A partner for this site had to cover an exposed aromatic ring and nearby valines while accommodating the polar and positively charged side chains around them. The site lay on a helical face and an adjoining loop of the target, UPF0102 protein HYS84_01800 from a Candidatus Saccharibacteria bacterium, and the binder was a 63-residue minibinder. All structures were computer models, and the effects on binding were predicted from them, not measured.

Target sequence: MATTTIGGKAEAVVARILERKGYKILAQNWKTKVCEIDVIANKDSVVYFVEVKYRQGAEQGSGLEHITPQKLNRIKFAVRVWCHANNWDGDCRILGAEVSGMSYEAIELVEID

Starting binder: QKFDELFKRAVKKFGADGLSPEKYEKIRKFFSNFFGDDEDFSEDEFKEVFRLYLKFDFKDFLQ

Co-folded model of the target and the binder:
Amino acid sequence: MATTTIGGKAEAVVARILERKGYKILAQNWKTKVCEIDVIANKDSVVYFVEVKYRQGAEQGSGLEHITPQKLNRIKFAVRVWCHANNWDGDCRILGAEVSGMSYEAIELVEID
Amino acid sequence: QKFDELFKRAVKKFGADGLSPEKYEKIRKFFSNFFGDDEDFSEDEFKEVFRLYLKFDFKDFLQ
């Protein structure tokens, strides 16, 4: 099952939290030959592209602070591909979701500029 | 280098070799940042990114 890994479980938890916050989930683990987006969600005429990271314990730095310029460029490219494939020309935003805790109970969402 | 050779070939293959020097360098920089210094990408992946790049509306990438 694709959701049995730590990363897959974290993605699933983030998707459920977003639904409870009024987002409509458009895709989870969206992949093409050259693109990968963990969660894609819509709320109030904005599509959000979510990068999910699981942080174990009190590690040095946060996982969200380690999104490299290269990773961000790849996410932005994937956003363009998705928007083209879905004829979306509206507002797009990138979210970082940091998940922690043994039961994936701690979630932090940060908009990435 | 692998990146430089693939980039030059892709420019010719997709008919982008008439670009101004400014646009050529802007596109080259995007691909360099996208793939980084690592050689862990395949030629097929490189070509697919290039093809998709040329199909996109450049507004979101060039701002």

At the start, the target's Phe77 was surrounded by Phe30 and Phe34 from binder helix 2 and by Val49, Leu52 and Phe56 from helix 3. Each step changed the parent sequence, meaning the best design so far, and was compared with it.

## Step 1: E45M

Glu45, in binder helix 3, rested against the target's loop residue Val34. E45M was predicted to leave the complex about as stable and was not kept. Methionine touched the same valine, suggesting that this contact did not need a charge.

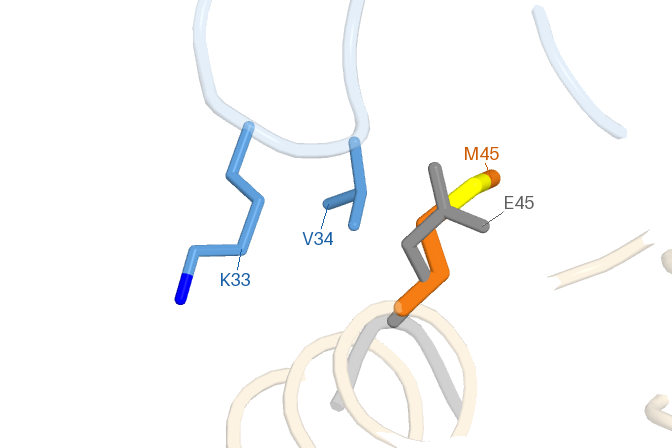
E45M near target Lys33 and Val34, with the old side chain gray, the new one orange and target residues blue. Dashes in these pictures mark polar contacts in a single prediction; the description keeps to bonds found in a majority of the models.

## Step 2: F56L

Farther along helix 3, Phe56 lay against target Phe77, Arg80 and Val81. The binding prediction for F56L was a gain, and it entered the parent sequence. Leucine kept Arg80 and Val81 and exchanged Phe77 for His84, so a branched aliphatic chain may have fitted this patch better than a flat ring.

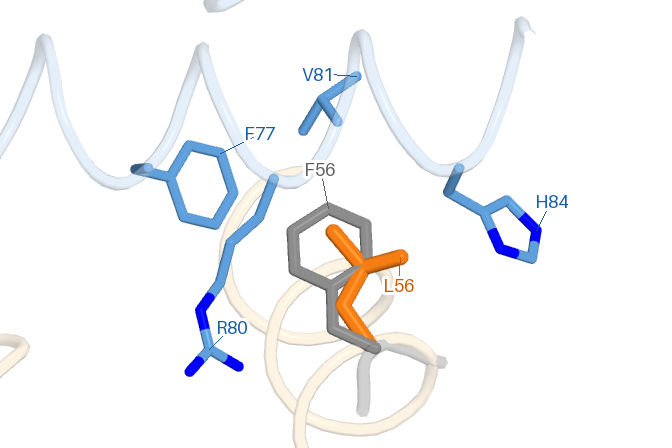
F56L with target Phe77, Arg80, Val81 and His84.

## Step 3: N33R and L56V

Binder Asn33, in helix 2, grazed target Gln70 and Asn73, while Leu56 covered Arg80, Val81 and His84. With N33R and L56V, the design was expected to bind far worse and was dropped. Arg33 remained peripheral, Val56 reached only His84, and binder Phe34 lost its backbone hydrogen bond to Gln70. Valine was perhaps too short, although the arginine may have contributed.

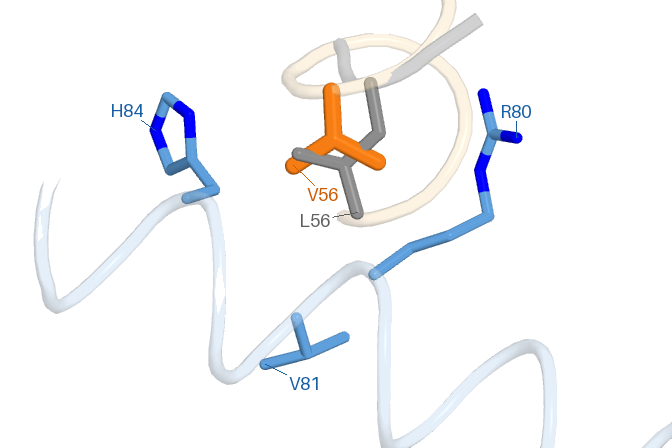
L56V with target Arg80, Val81 and His84.

## Step 4: F31L and K47F

Neither Phe31 in binder helix 2 nor Lys47 in helix 3 had lasting contact with the target. Together, F31L and K47F were predicted to stabilize the complex, and both were carried forward. The new residues also stayed off the target, but binder Asn33 gained a hydrogen bond to target Asn73. The benefit was presumably indirect.

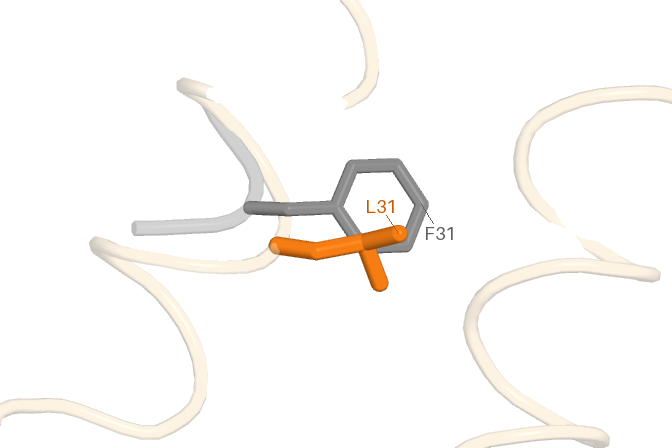
F31L, with no target residue near enough to be drawn.

## Step 5: Y53V and K55L

In helix 3, Tyr53 brushed target Phe77, and Lys55 brushed His84. The predicted result of Y53V with K55L was essentially no change in binding, so the parent sequence stood. Both replacements remained at the margin, probably too loosely engaged to matter.

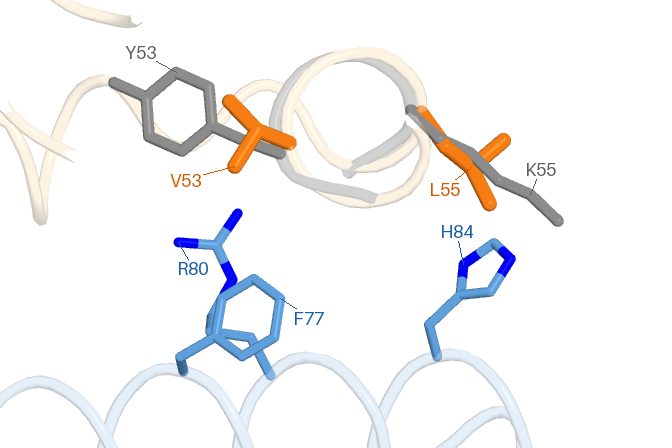
K55L and Y53V with target Phe77, Arg80 and His84.

## Step 6: E48H

Glu48 in helix 3 leaned on the target's Lys33 and Val34. With E48H in place, the binder was expected to bind worse, and glutamate stayed. Histidine kept both contacts, and binder Asp44 gained a salt bridge to Lys33. Even so, removing a negative charge beside that lysine may have been costly.

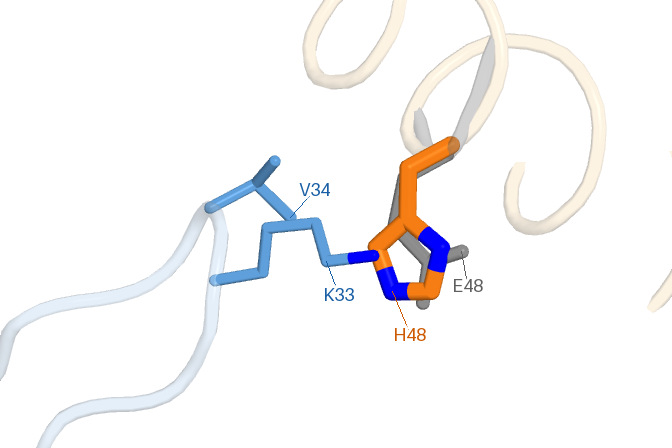
E48H with target Lys33 and Val34.

## Step 7: S42T and Y53V

Ser42, in a binder loop, had no stable target contact, and Tyr53 only skimmed target Phe77. S42T with Y53V left predicted stability about the same, and neither was adopted. Threonine stayed clear of the target and valine remained marginal, consistent with a largely undisturbed interface.

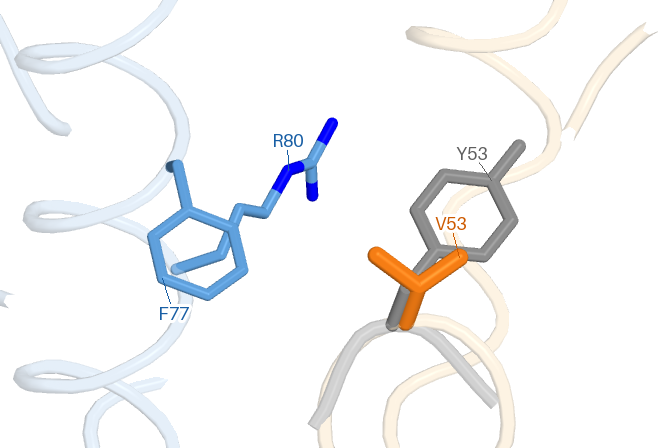
Y53V with target Phe77 and Arg80.

## Step 8: F34W and L52Y

Binder Phe34 lay against target Arg74 and Phe77 and made backbone hydrogen bonds to Gln70 and Arg74. Binder Leu52 also met Phe77. The binding prediction for F34W with L52Y was a large loss, and the pair was discarded. The binder could not be placed reliably, so crowding by the larger rings was only a possible explanation.

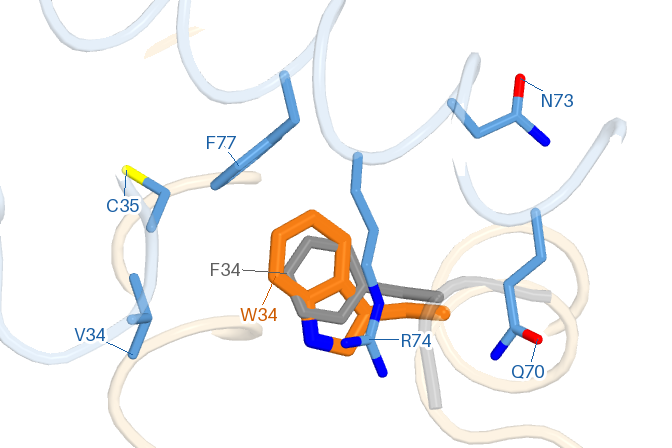
F34W with target Val34, Cys35, Gln70, Asn73, Arg74 and Phe77.

## Step 9: F30I and L52A

Binder Phe30 and Leu52 both pressed on target Phe77. Carrying F30I and L52A, the design was expected to bind far worse and was set aside. Ile30 lost steady target contact, while Ala52 still met Phe77, now joined by binder Tyr53 and Leu56. The Asn33 hydrogen bond to target Asn73 and the Glu45 contact with target Val34 disappeared. Shrinking both side chains may have loosened the fit.

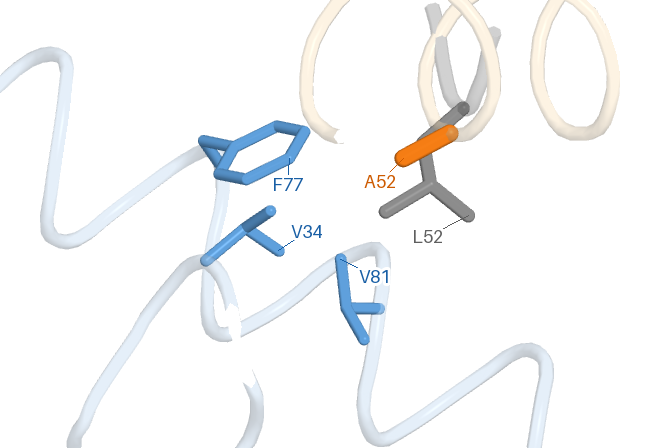
L52A with target Val34, Phe77 and Val81.

## Step 10: F30G and K59P

Binder Phe30 touched target Phe77, whereas Lys59, in a binder loop, had no regular partner on the target. F30G with K59P was predicted to stabilize the complex, giving a new parent sequence.

Neither new residue engaged the target. Binder Tyr53 settled against Phe77, while Val49 lost Phe77, Leu56 lost Val81, and Asn33 lost its hydrogen bond to Asn73. These contacts did not readily explain the gain, but the ring at position 30 was evidently dispensable here.

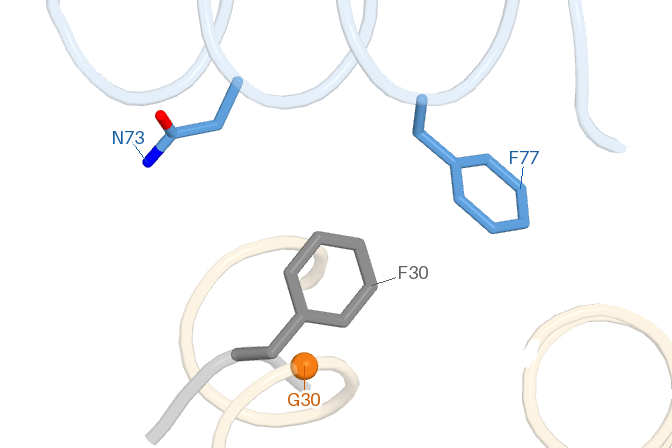
F30G with target Asn73 and Phe77.

## Step 11: F34E and Y53E

Binder Phe34 now contacted target Val34 as well as Arg74 and Phe77, and Tyr53 rested on Phe77. For F34E with Y53E, the computed result was a large loss of binding, and neither was retained. Glu34 lost the Val34 contact and the backbone hydrogen bond to Gln70. Glu53 formed a salt bridge with target Arg80, and binder Val49 regained Phe77. Both glutamates lay against that nonpolar ring, where shedding water probably cost more than the bridge repaid.

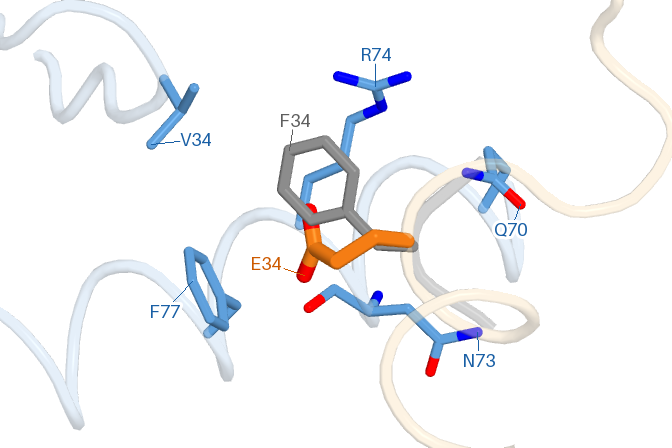
F34E with target Val34, Gln70, Asn73, Arg74 and Phe77.

## Step 12: V49A and L56A

Along helix 3, Val49 touched target Val34, and Leu56 touched Arg80 and His84. With V49A and L56A, the binder was expected to bind far worse, so the parent sequence remained. No dependable bound arrangement emerged. Trimming both residues to methyl groups likely removed too much nonpolar surface.

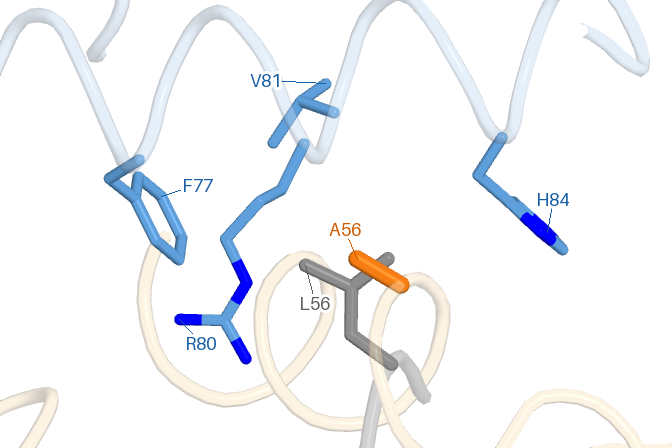
L56A with target Phe77, Arg80, Val81 and His84.

## Step 13: Y53V and K55L

In the current parent sequence, Tyr53 sat against target Phe77 and Lys55 against His84. Y53V with K55L was now predicted to stabilize the complex, and both were kept. The replacements held the same partners, while binder Val49 regained Phe77 and Leu52 reached target Val81.

This pair had been neutral in step 5, before F30G and K59P. Those substitutions may have brought positions 53 and 55 close enough for aliphatic packing to pay off, which shows why a neutral change can merit retesting in a new background.

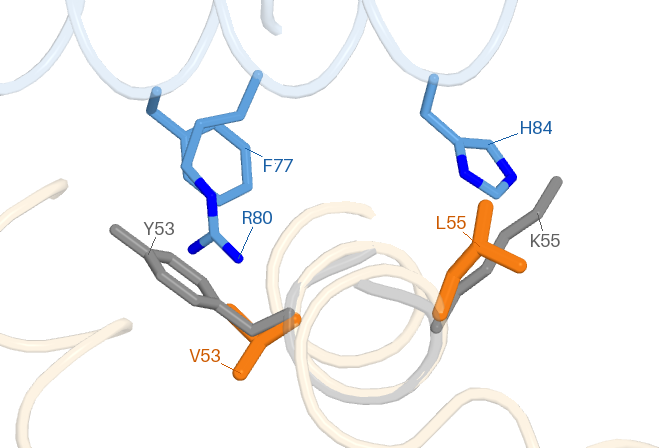
Y53V and K55L with target Phe77, Arg80 and His84.

## Step 14: F34E

Binder Phe34 spanned target Val34, Arg74 and Phe77. The binding prediction for F34E alone was a large loss, and phenylalanine stayed. Glutamate again lost Val34 and the backbone bond to Gln70. Binder Leu56 gained a backbone hydrogen bond to target Arg80, but two links present in the parent sequence broke: the Asn33 backbone bond to target Asn73 and the Asp38 salt bridge to target Arg74. A carboxylate seemed a poor substitute for a ring between nonpolar neighbors, even with an arginine nearby.

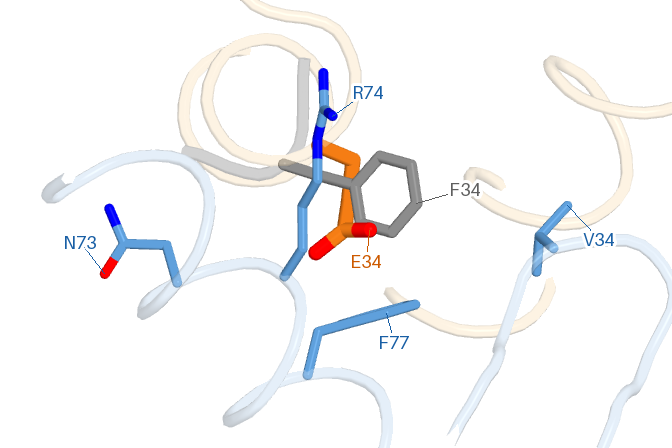
F34E with target Val34, Asn73, Arg74 and Phe77.

## Step 15: L55Y and L56Y

Binder Leu55 touched target His84, and Leu56 covered Phe77, Arg80, Val81 and His84. With L55Y and L56Y, far weaker binding was expected, and the pair was rejected. Tyr55 disengaged and Tyr56 kept only His84. Binder Phe58 and Phe61 moved onto target Phe77, but other contacts went, including the Asp57 salt bridge to target Arg80. The bulkier rings may have displaced this end of helix 3.

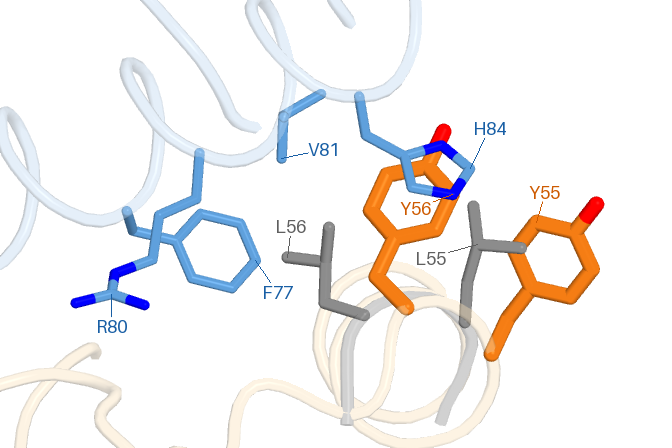
L56Y and L55Y with target Phe77, Arg80, Val81 and His84.

## Step 16: L55P

Leu55 met target His84 from within helix 3. L55P was predicted to destabilize the complex greatly and was not kept. Proline lost His84, and although binder Phe61 reached target Phe77, distant links to target Val34, Asn73 and Arg74 broke. Proline lacks the amide hydrogen used in helical bonding, so it probably distorted the helix.

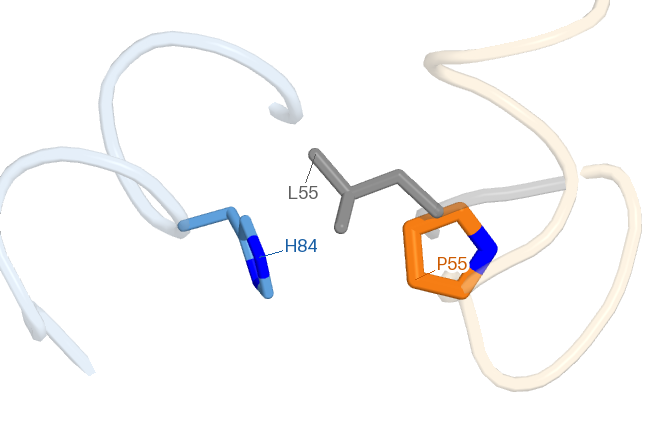
L55P with target His84.

## Step 17: V49M and L52V

Binder Val49 bridged target Val34 and Phe77, and Leu52 bridged Phe77 and Val81. The computed result for V49M with L52V was a large loss of binding, leaving the parent sequence intact. Met49 kept both partners, but Val52 no longer reached Val81. Binder Asn33, Asp38 and Glu45 also lost their target interactions. Since both replacements were nonpolar, size and shape were the likely problem.

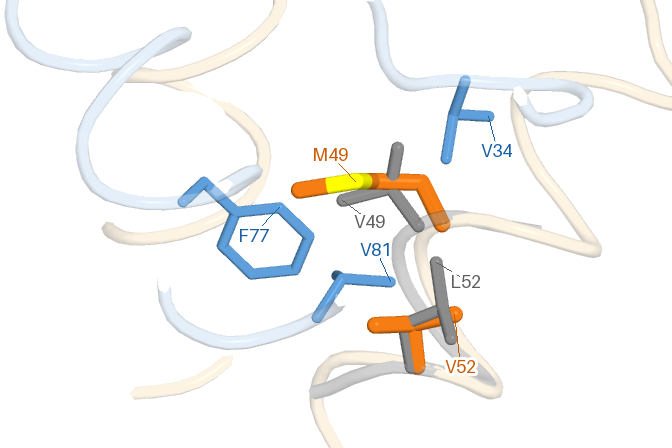
V49M and L52V with target Val34, Phe77 and Val81.

## Step 18: F34W and L55E

Binder Phe34 nestled among target Val34, Arg74 and Phe77, while Leu55 lay on His84. With F34W and L55E, the design was expected to bind far worse and was dropped. Tryptophan preserved the contacts of phenylalanine, but Glu55 left His84. Binder Phe58 and Phe61 moved onto the target as Asn33, Asp38 and Leu52 lost interactions. The resemblance to step 15 suggested trouble at position 55, though neither substitution was tested alone.

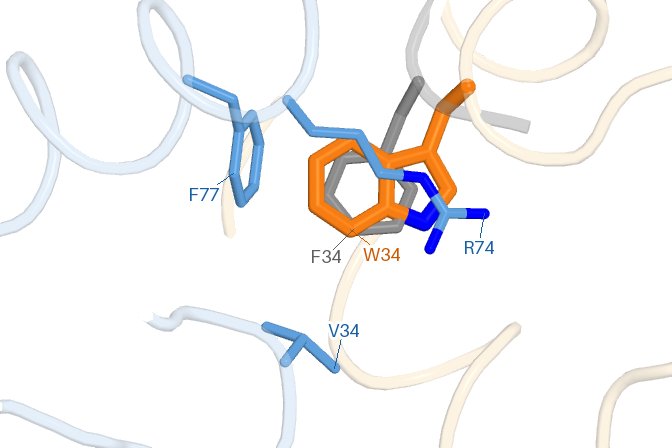
F34W with target Val34, Arg74 and Phe77.

## The resulting design

The best design came from step 13 and carried F30G, F31L, K47F, Y53V, K55L, F56L and K59P. It was predicted to bind far better than the starting binder, and its interface was modelled with confidence.

Final binder: QKFDELFKRAVKKFGADGLSPEKYEKIRKGLSNFFGDDEDFSEDEFFEVFRLVLLLDFPDFLQ

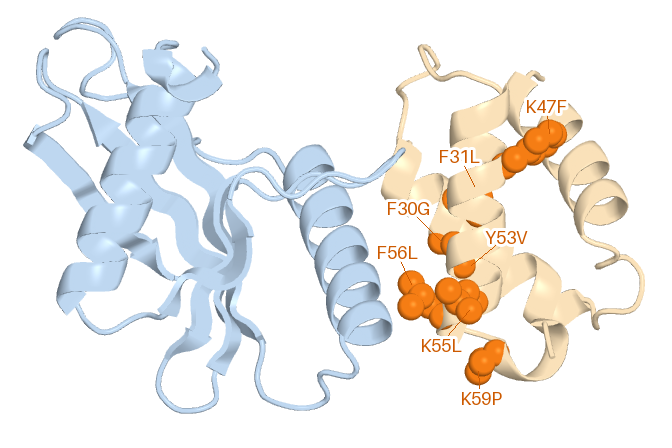
The final complex, with the target pale blue, the binder pale orange and side chains that differ from the start as orange spheres.

The predictions favored a close-fitting nonpolar surface around target Phe77 and Val81, built from binder Phe34 and the aliphatic Val49, Leu52, Val53 and Leu56, with Leu55 against target His84. Single substitutions supported leucine over phenylalanine at 56, phenylalanine over glutamate at 34, and glutamate over histidine at 48, beside target Lys33. The preferences at 49, 52 and 53 rested on paired changes and were less certain.

At the rim, the favored model paired binder Asp38 and Asp57 with target Arg74 and Arg80, respectively, and joined binder residues 33 to 35 to target Gln70, Asn73 and Arg74 through backbone hydrogen bonds. The predictions argued against a negative charge at binder position 34 and a proline at 55. They also disfavored every pair that put tryptophan at 34 or replaced Leu52 or Leu56 with something smaller or bulkier.